# Designing an antibody against a molybdopterin synthase sulfur carrier subunit

Target, from unclassified Euryarchaeota: MGDAVKAWKISILAFGPLREHIGKEKIELSIVTKTTVMDVIKQFNLEKWVELGLKAAIDGNICSLNSILHDGAEIALLPPVSGG

Starting antibody Fv: VH: EVQLQESGPSLVKPSQTLSLTCSVTGDSVTSGRRSWIRKFPGNKLEYMGYISPDGSTYYHPSLKSRISITRDTSKNQYYLQLNSVTTEDTATYYCARGGFEYWGQGTSVTVSS VL: DIVLTQSPATLSVTPGDSVSLSCRASQSVFLLLHWYQQKSHESPRLLIKYATVRLSGIPSRFSGSGSGTDFTLSINSVETEDFGMYFCQQSMSQNKTFGGGTKLEIK

The predicted pose of the binder on its target:
């Protein structure tokens, strides 16, 4: 019997049109270690929003989309603002 | 349940180093960002800095020359050192986690000769 | 630093009144604006994160609105336990800042 790799759990908060795209305001997701914010964005097919200036926060703090997540992290996906 | 508790001296003389401890129970001190925040007389809150899960630190620019935030994972504690204190460092000091959803109860520190 | 200006400094009301507290940022903080309550001899309590998201256990009479530079905390039908200080805080920059606070007091 082998030990399974422990899956991390995260939550995702989505706002405005991102909430409509995902269909929920809050989602729980299982991830593996070294998962980035960008990996989550790709999983939900939100890449076009990155081109438009999507911002993200981890645990209330603005972050790079390349930031690595941690177990229990809360990601906020923030819609772009006109003119950046 | 997650709990944070500040401890340390309530009175420190000018020019000395203020040293405070945050004792963490209910989770690991390496789980999430660990911050220090202080409240001055007159209700002004100042973010002092943090230590991240990976051990990296950030310090408020006005404190950068005097502040150190460290941790001891074996004791599940993290620490504030503030060097060369003056009476303007008199405040209530709080430890806080993450996006500040958890706060310690605060410890009052007076800097006086 | 991003300056947060809260108004009014003091708001005197009777329980049952509805109130709005203002926080204005010196530059855009998007939705990275958070609201705290601090009662006498207590630690701050996070009420609202990301301008509009109420934390679990916070009564529904509290709500937040705004984005960019102008933000409002609303309390519908103030209760006696609501009196105290209210602070806004931004996390758009690493150098997080707090507003100067609004004191909500009984008339």

Numbering is sequential along each chain. The site combines target strand residues, including F15, K55, E74 and L78, with loops such as D59–I62. Initially, light-chain loops cover the strands, and both chains reach the D59–I62 loop.

All structures and binding effects here are computed, not measured. Each trial is compared with the working design, the best so far, and its substitutions are discarded unless stated otherwise.

## Trial 1

Q: Would light-chain L31T+H34G hurt the binder's grip?

A: Yes, weaker binding is predicted. In CDR-L1, L31 rests against target F15 and L78, whereas the smaller, polar threonine only grazes L78. G34 gives up a faint contact with target G60. Lost hydrophobic cover is a plausible cause.

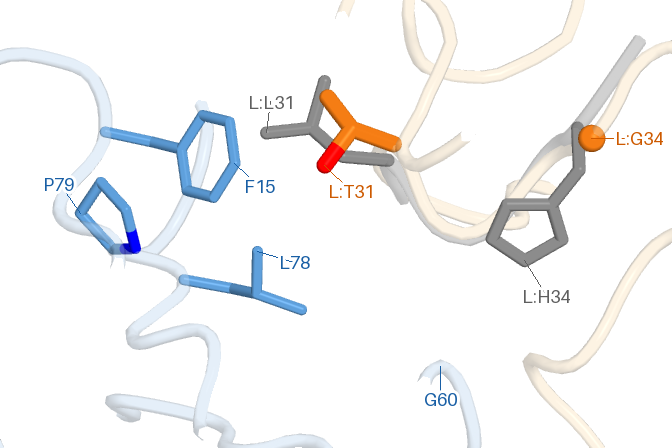
Light-chain L31T+H34G near target F15, G60 and L78, with old side chains gray, new ones orange and target residues blue. Throughout, dashed lines are the polar contacts of just the one model drawn; some don't hold up in repeat predictions, and the text doesn't count them.

## Trial 2

Q: Good or bad for binding: light-chain F30Y+S91Q?

A: Neither, by prediction. Y30 keeps target K55 and V81, adds L78 and hydrogen-bonds to the P79 backbone. Q91, in CDR-L3, trades a hydrogen bond to target G60 for bonds to N61 and the I62 backbone. Light-chain L31 loses target F15, perhaps offsetting these gains.

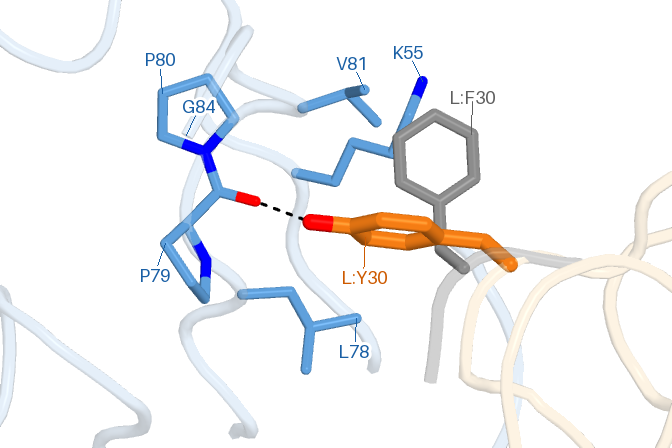
Light-chain F30Y near target K55, L78, P79 and V81.

## Trial 3

Q: Is heavy-chain G99Y plus light-chain Y50F worth trying?

A: Probably not; predicted binding falls sharply, and the complex cannot be modelled reliably. Previously, G99 in CDR-H3 bonds backbone to backbone with target D59, while Y50 in CDR-L2 covers L13, F15, A57 and A76 and hydrogen-bonds to G60. Added bulk or the missing hydroxyl could be responsible.

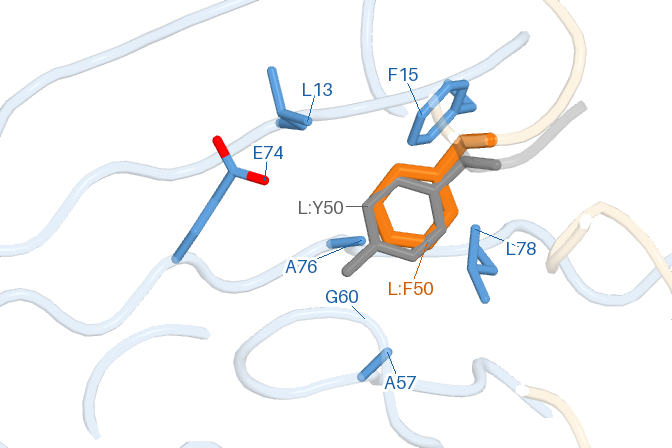
Light-chain Y50F near target L13, F15, G60 and E74.

## Trial 4

Q: Can I order heavy-chain G98A plus light-chain F30N without losing binding?

A: Yes, binding is predicted to improve. Alanine's methyl settles against target D59, which glycine only brushes. N30 leaves target K55, keeps V81 and hydrogen-bonds to the P79 backbone, a natural partner for an amide. Either could help, and both enter the working design.

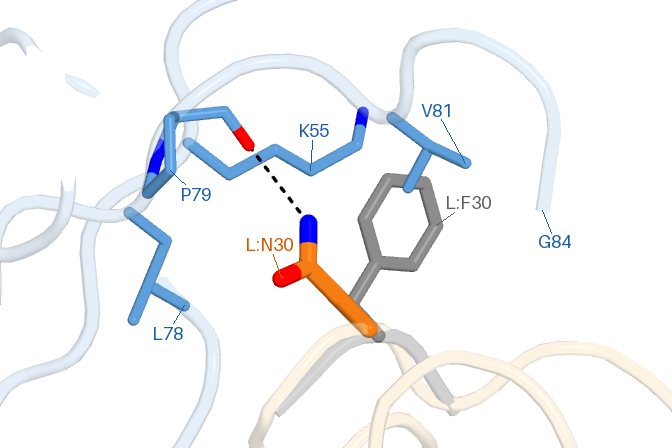
Light-chain F30N near target K55, P79 and V81.

## Trial 5

Q: Would light-chain L31D+K96T weaken the interaction?

A: Yes, greatly, according to the prediction. D31 loses target F15 and scarcely reaches L78, while T96 in CDR-L3 loses lysine's hydrogen bond to N61. Placing a charge beside a hydrophobic patch is probably costly.

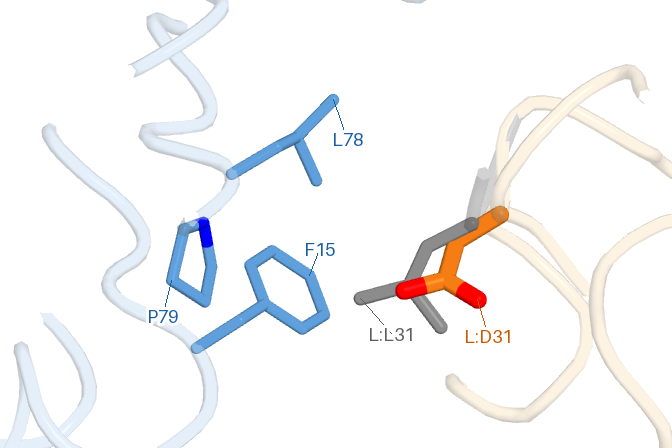
Light-chain L31D near target F15, L78 and P79.

## Trial 6

Q: Good or bad for binding: heavy-chain S31T+A98V?

A: Bad, in the model. Position 31 in CDR-H1 stays peripheral, shifting from target H70 and D71 toward G72. Valine touches target D59 as alanine does, but light-chain M92 loses K55. The branched side chain may fit less easily.

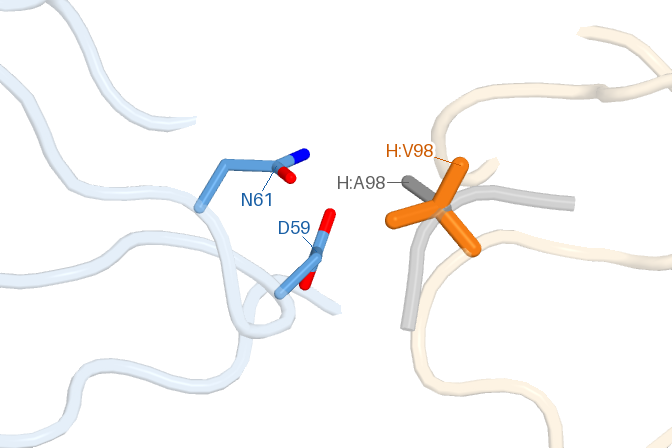
Heavy-chain A98V near target D59 and N61.

## Trial 7

Q: Is heavy-chain G32Y+E101K worth making?

A: Probably, yes; a gain is predicted. Where glycine hardly reaches, Y32 lies against target D59 and H70 and hydrogen-bonds to the G72 backbone. E101K removes a negative charge near target E74, likely easing repulsion, though lysine finds no lasting partner. Both join the working design.

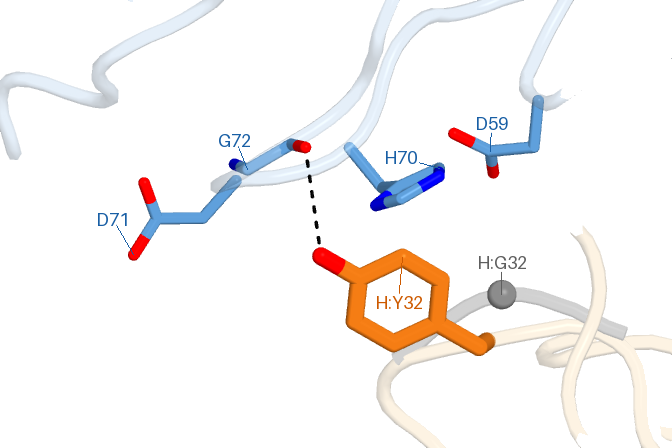
Heavy-chain G32Y near target D59, H70 and G72.

## Trial 8

Q: Can I order heavy-chain P53L plus light-chain K96L without worrying about binding?

A: Yes, stronger binding is expected. L53 in CDR-H2 reaches target H70, which proline does not. L96 gives up the hydrogen bond to target N61, while light-chain S91 moves against that residue. The added packing may outweigh the lost bond. Both are carried forward.

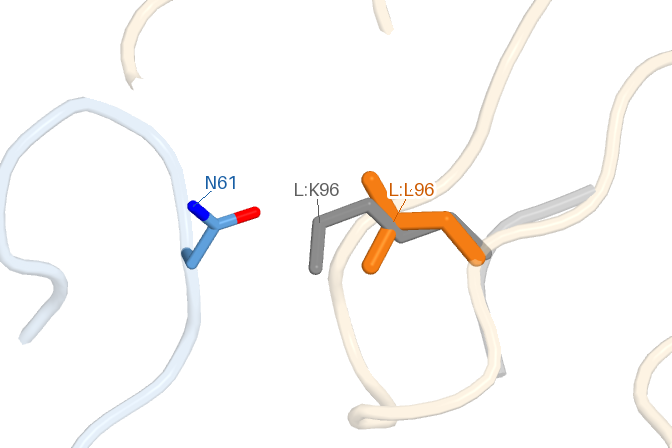
Light-chain K96L near target N61.

## Trial 9

Q: Would heavy-chain R33Q plus light-chain L31W hurt the grip?

A: No, predicted binding holds steady. Position 33 only skims target N61 either way. Tryptophan keeps target F15 and exchanges L78 for G16 and P79, suggesting that another large hydrophobic side chain can serve here.

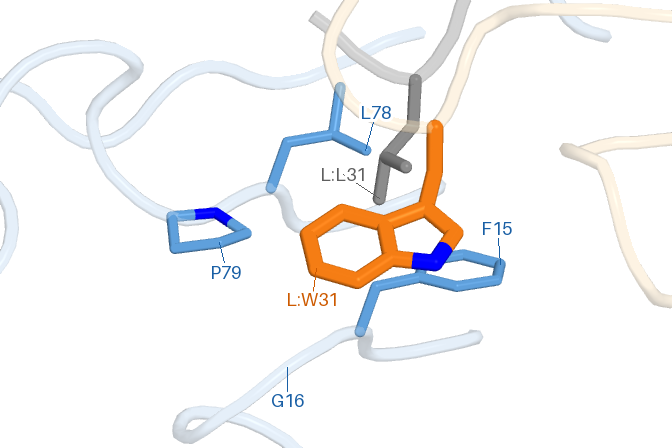
Light-chain L31W near target F15, G16, L78 and P79.

## Trial 10

Q: Good or bad for binding: heavy-chain Y32G plus light-chain T52S?

A: Bad, as computed. Glycine surrenders the packing against target D59 and H70 and the bond to G72, and heavy-chain S31 loses its backbone bond to H70. T52 in CDR-L2 has only a faint F15 contact to lose, so removing the ring probably matters more.

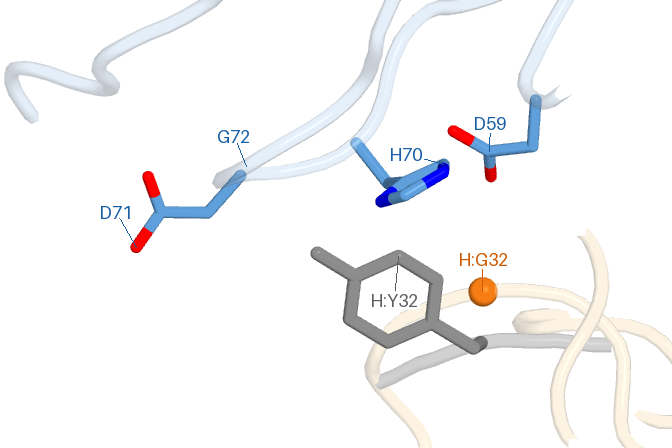
Heavy-chain Y32G near target D59, H70 and G72.

## Trial 11

Q: How about heavy-chain Y32I plus light-chain S93D: worth it?

A: Not for binding; no change is expected. Isoleucine preserves the packing against target D59 and H70 without the G72 bond, and position 93 still just grazes I62. Filling the space at heavy-chain 32 seems more important than hydrogen bonding.

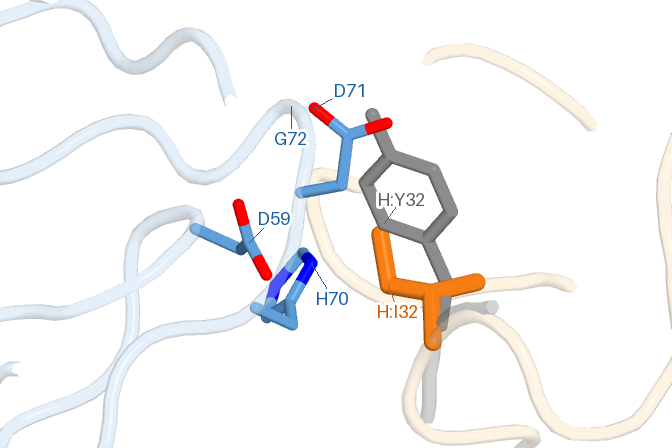
Heavy-chain Y32I near target D59, H70 and G72.

## Trial 12

Q: Can I order heavy-chain Y32N+R33L and keep binding?

A: No, a drop is predicted. Asparagine hydrogen-bonds to target D59 but loses H70 and G72, while L33, like arginine, stays marginal at N61. A small polar side chain apparently cannot replace the packing.

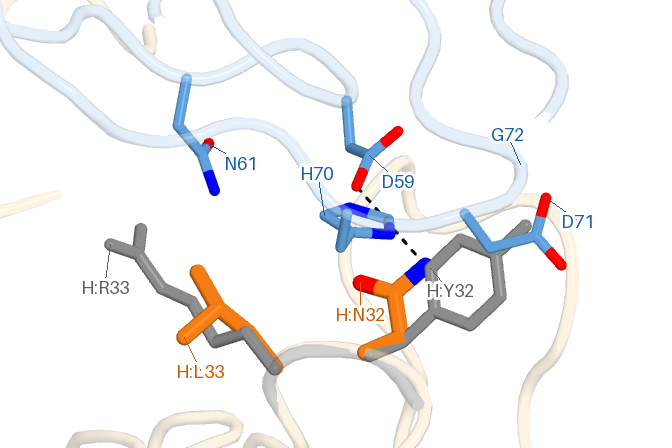
Heavy-chain Y32N+R33L near target D59, N61, H70 and G72.

## Trial 13

Q: Would light-chain L31I+L32S loosen the binder's hold?

A: Yes, a large loss is predicted. I31 retains target F15 and L78, but S32 nearly abandons leucine's contacts with I62 and L78. Light-chain Y50 and S91 also lose bonds to target E74 and I62, respectively. Uncovering hydrophobic surface at position 32 is the likelier cause.

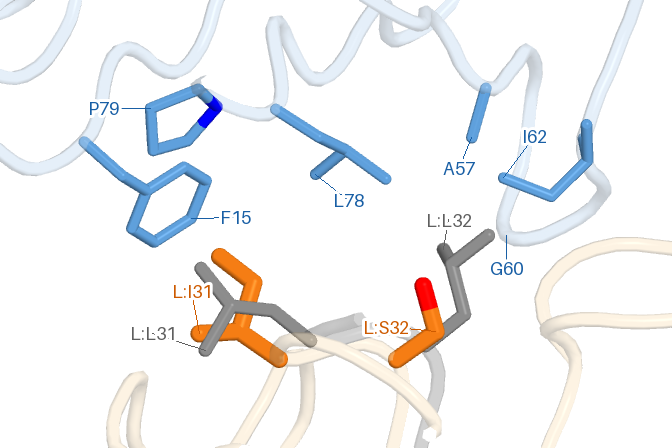
Light-chain L31I+L32S near target F15, I62 and L78.

## Trial 14

Q: Good or bad for binding: heavy-chain A98Y plus light-chain S91P?

A: Very bad, by prediction. Y98 presses against target N61, which alanine by now only brushes. P91 keeps the I62 backbone bond but loses serine's bond to G60, and light-chain Y50 loses its bond to E74. Both substitutions may crowd the target loop.

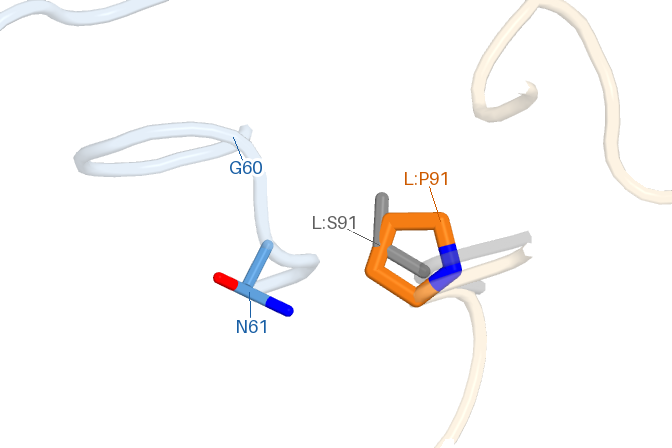
Light-chain S91P near target G60 and N61.

## Trial 15

Q: Is light-chain S91V+S93V worth a try?

A: Probably not; predicted binding falls steeply. V91 touches target G60 and N61 but loses the G60 hydrogen bond, and light-chain Y50 again loses its E74 bond. Position 93 stays marginal at target I62, which points to poor tolerance of a nonpolar residue at 91.

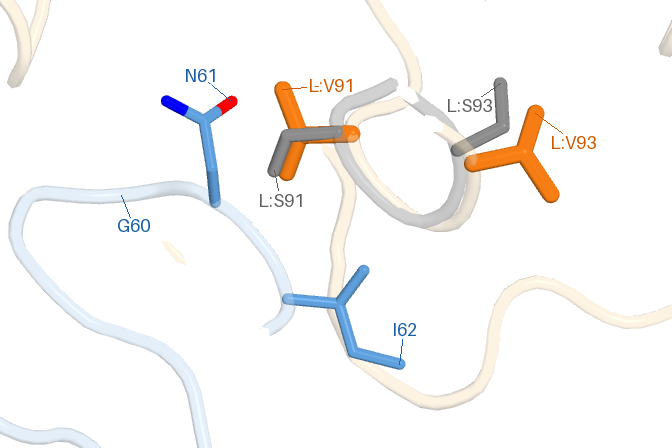
Light-chain S91V+S93V near target G60, N61 and I62.

## Trial 16

Q: Can I order heavy-chain A98S+F100L without sacrificing binding?

A: Yes, binding is expected to stay level. Serine adds a hydrogen bond to target N61, while L100 drops a faint contact there and light-chain S91 loses its N61 packing. Position 98 seems to accommodate small side chains, polar or not.

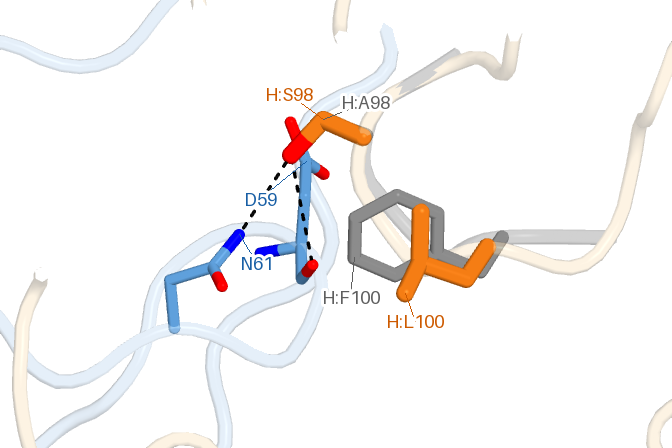
Heavy-chain A98S+F100L near target D59 and N61.

## Trial 17

Q: Would light-chain N30L+L96R hurt binding?

A: Yes, the model predicts weakening. L30 trades target L78 and the P79 backbone bond for K55. R96 gains a hydrogen bond to target N61, but light-chain Y50, S91 and M92 lose contacts with E74, N61 and K55, respectively. The new bond apparently does not compensate.

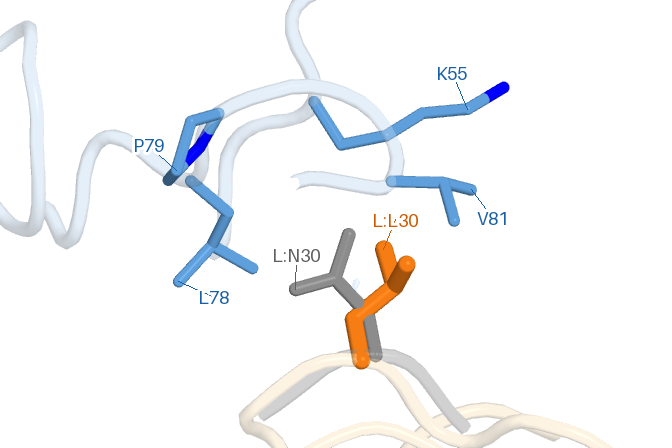
Light-chain N30L near target K55, L78 and P79.

## Trial 18

Q: Good or bad for binding: heavy-chain Y32F plus light-chain S91E?

A: Very bad in prediction, with no trustworthy structure to inspect. Phenylalanine lacks the hydroxyl available for bonding to target G72, yet isoleucine manages without it in trial 11. Suspicion therefore falls on glutamate, which brings a charge to serine's place against the target's G60–I62 loop.

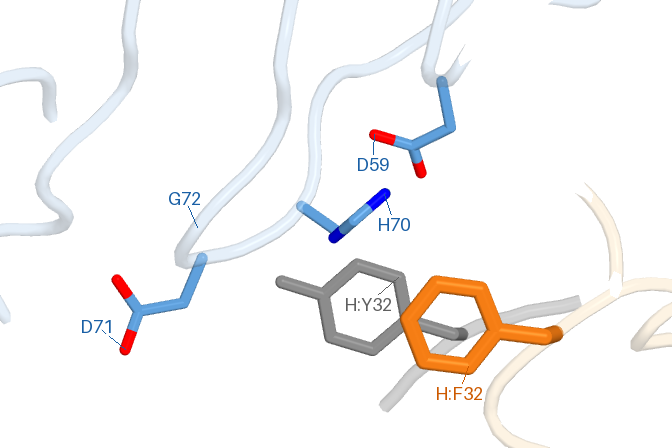
Heavy-chain Y32F near target D59, H70 and G72.

## What this target wants

The best design is that of trial 8, combining heavy-chain G32Y+P53L+G98A+E101K with light-chain F30N+K96L. Its interface is modelled confidently, and its predicted binding far exceeds the starting antibody's.

Final sequence: VH: EVQLQESGPSLVKPSQTLSLTCSVTGDSVTSYRRSWIRKFPGNKLEYMGYISLDGSTYYHPSLKSRISITRDTSKNQYYLQLNSVTTEDTATYYCARAGFKYWGQGTSVTVSS VL: DIVLTQSPATLSVTPGDSVSLSCRASQSVNLLLHWYQQKSHESPRLLIKYATVRLSGIPSRFSGSGSGTDFTLSINSVETEDFGMYFCQQSMSQNLTFGGGTKLEIK

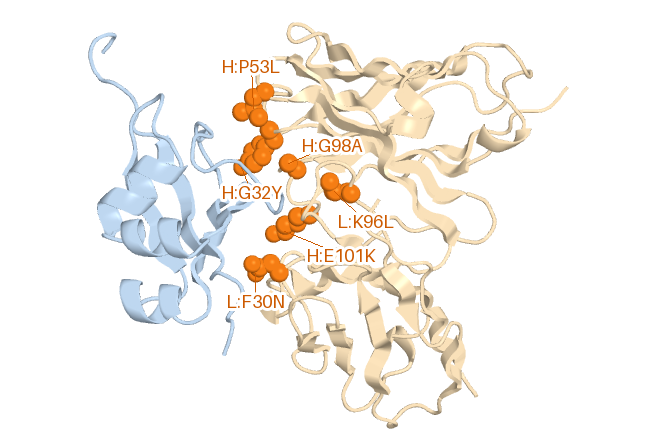
The final complex, with the target pale blue, the binder pale orange and substituted side chains as orange spheres.

Substitutions were tested in pairs, so individual preferences are inferences. On the light chain, the predictions favor substantial hydrophobic side chains at 31 and 32, covering target F15, I62 and L78. They favor keeping Y50 over the strands and an uncharged polar residue at 91, serine or perhaps glutamine, against G60–I62. N30 suits the target's P79 backbone, and framework K49 retains a salt bridge with E74.

On the heavy chain, they favor tyrosine or isoleucine at 32 against target D59 and H70, leucine at 53 beside H70, alanine or serine at 98, and keeping G99 at D59.

The predictions disfavor small polar or charged residues at light-chain 31 and 32, proline, valine or glutamate at light-chain 91, bulk at heavy-chain 98 and 99, and possibly negative charge near target E74. In these models, extra hydrogen bonds to N61 bring no evident gain.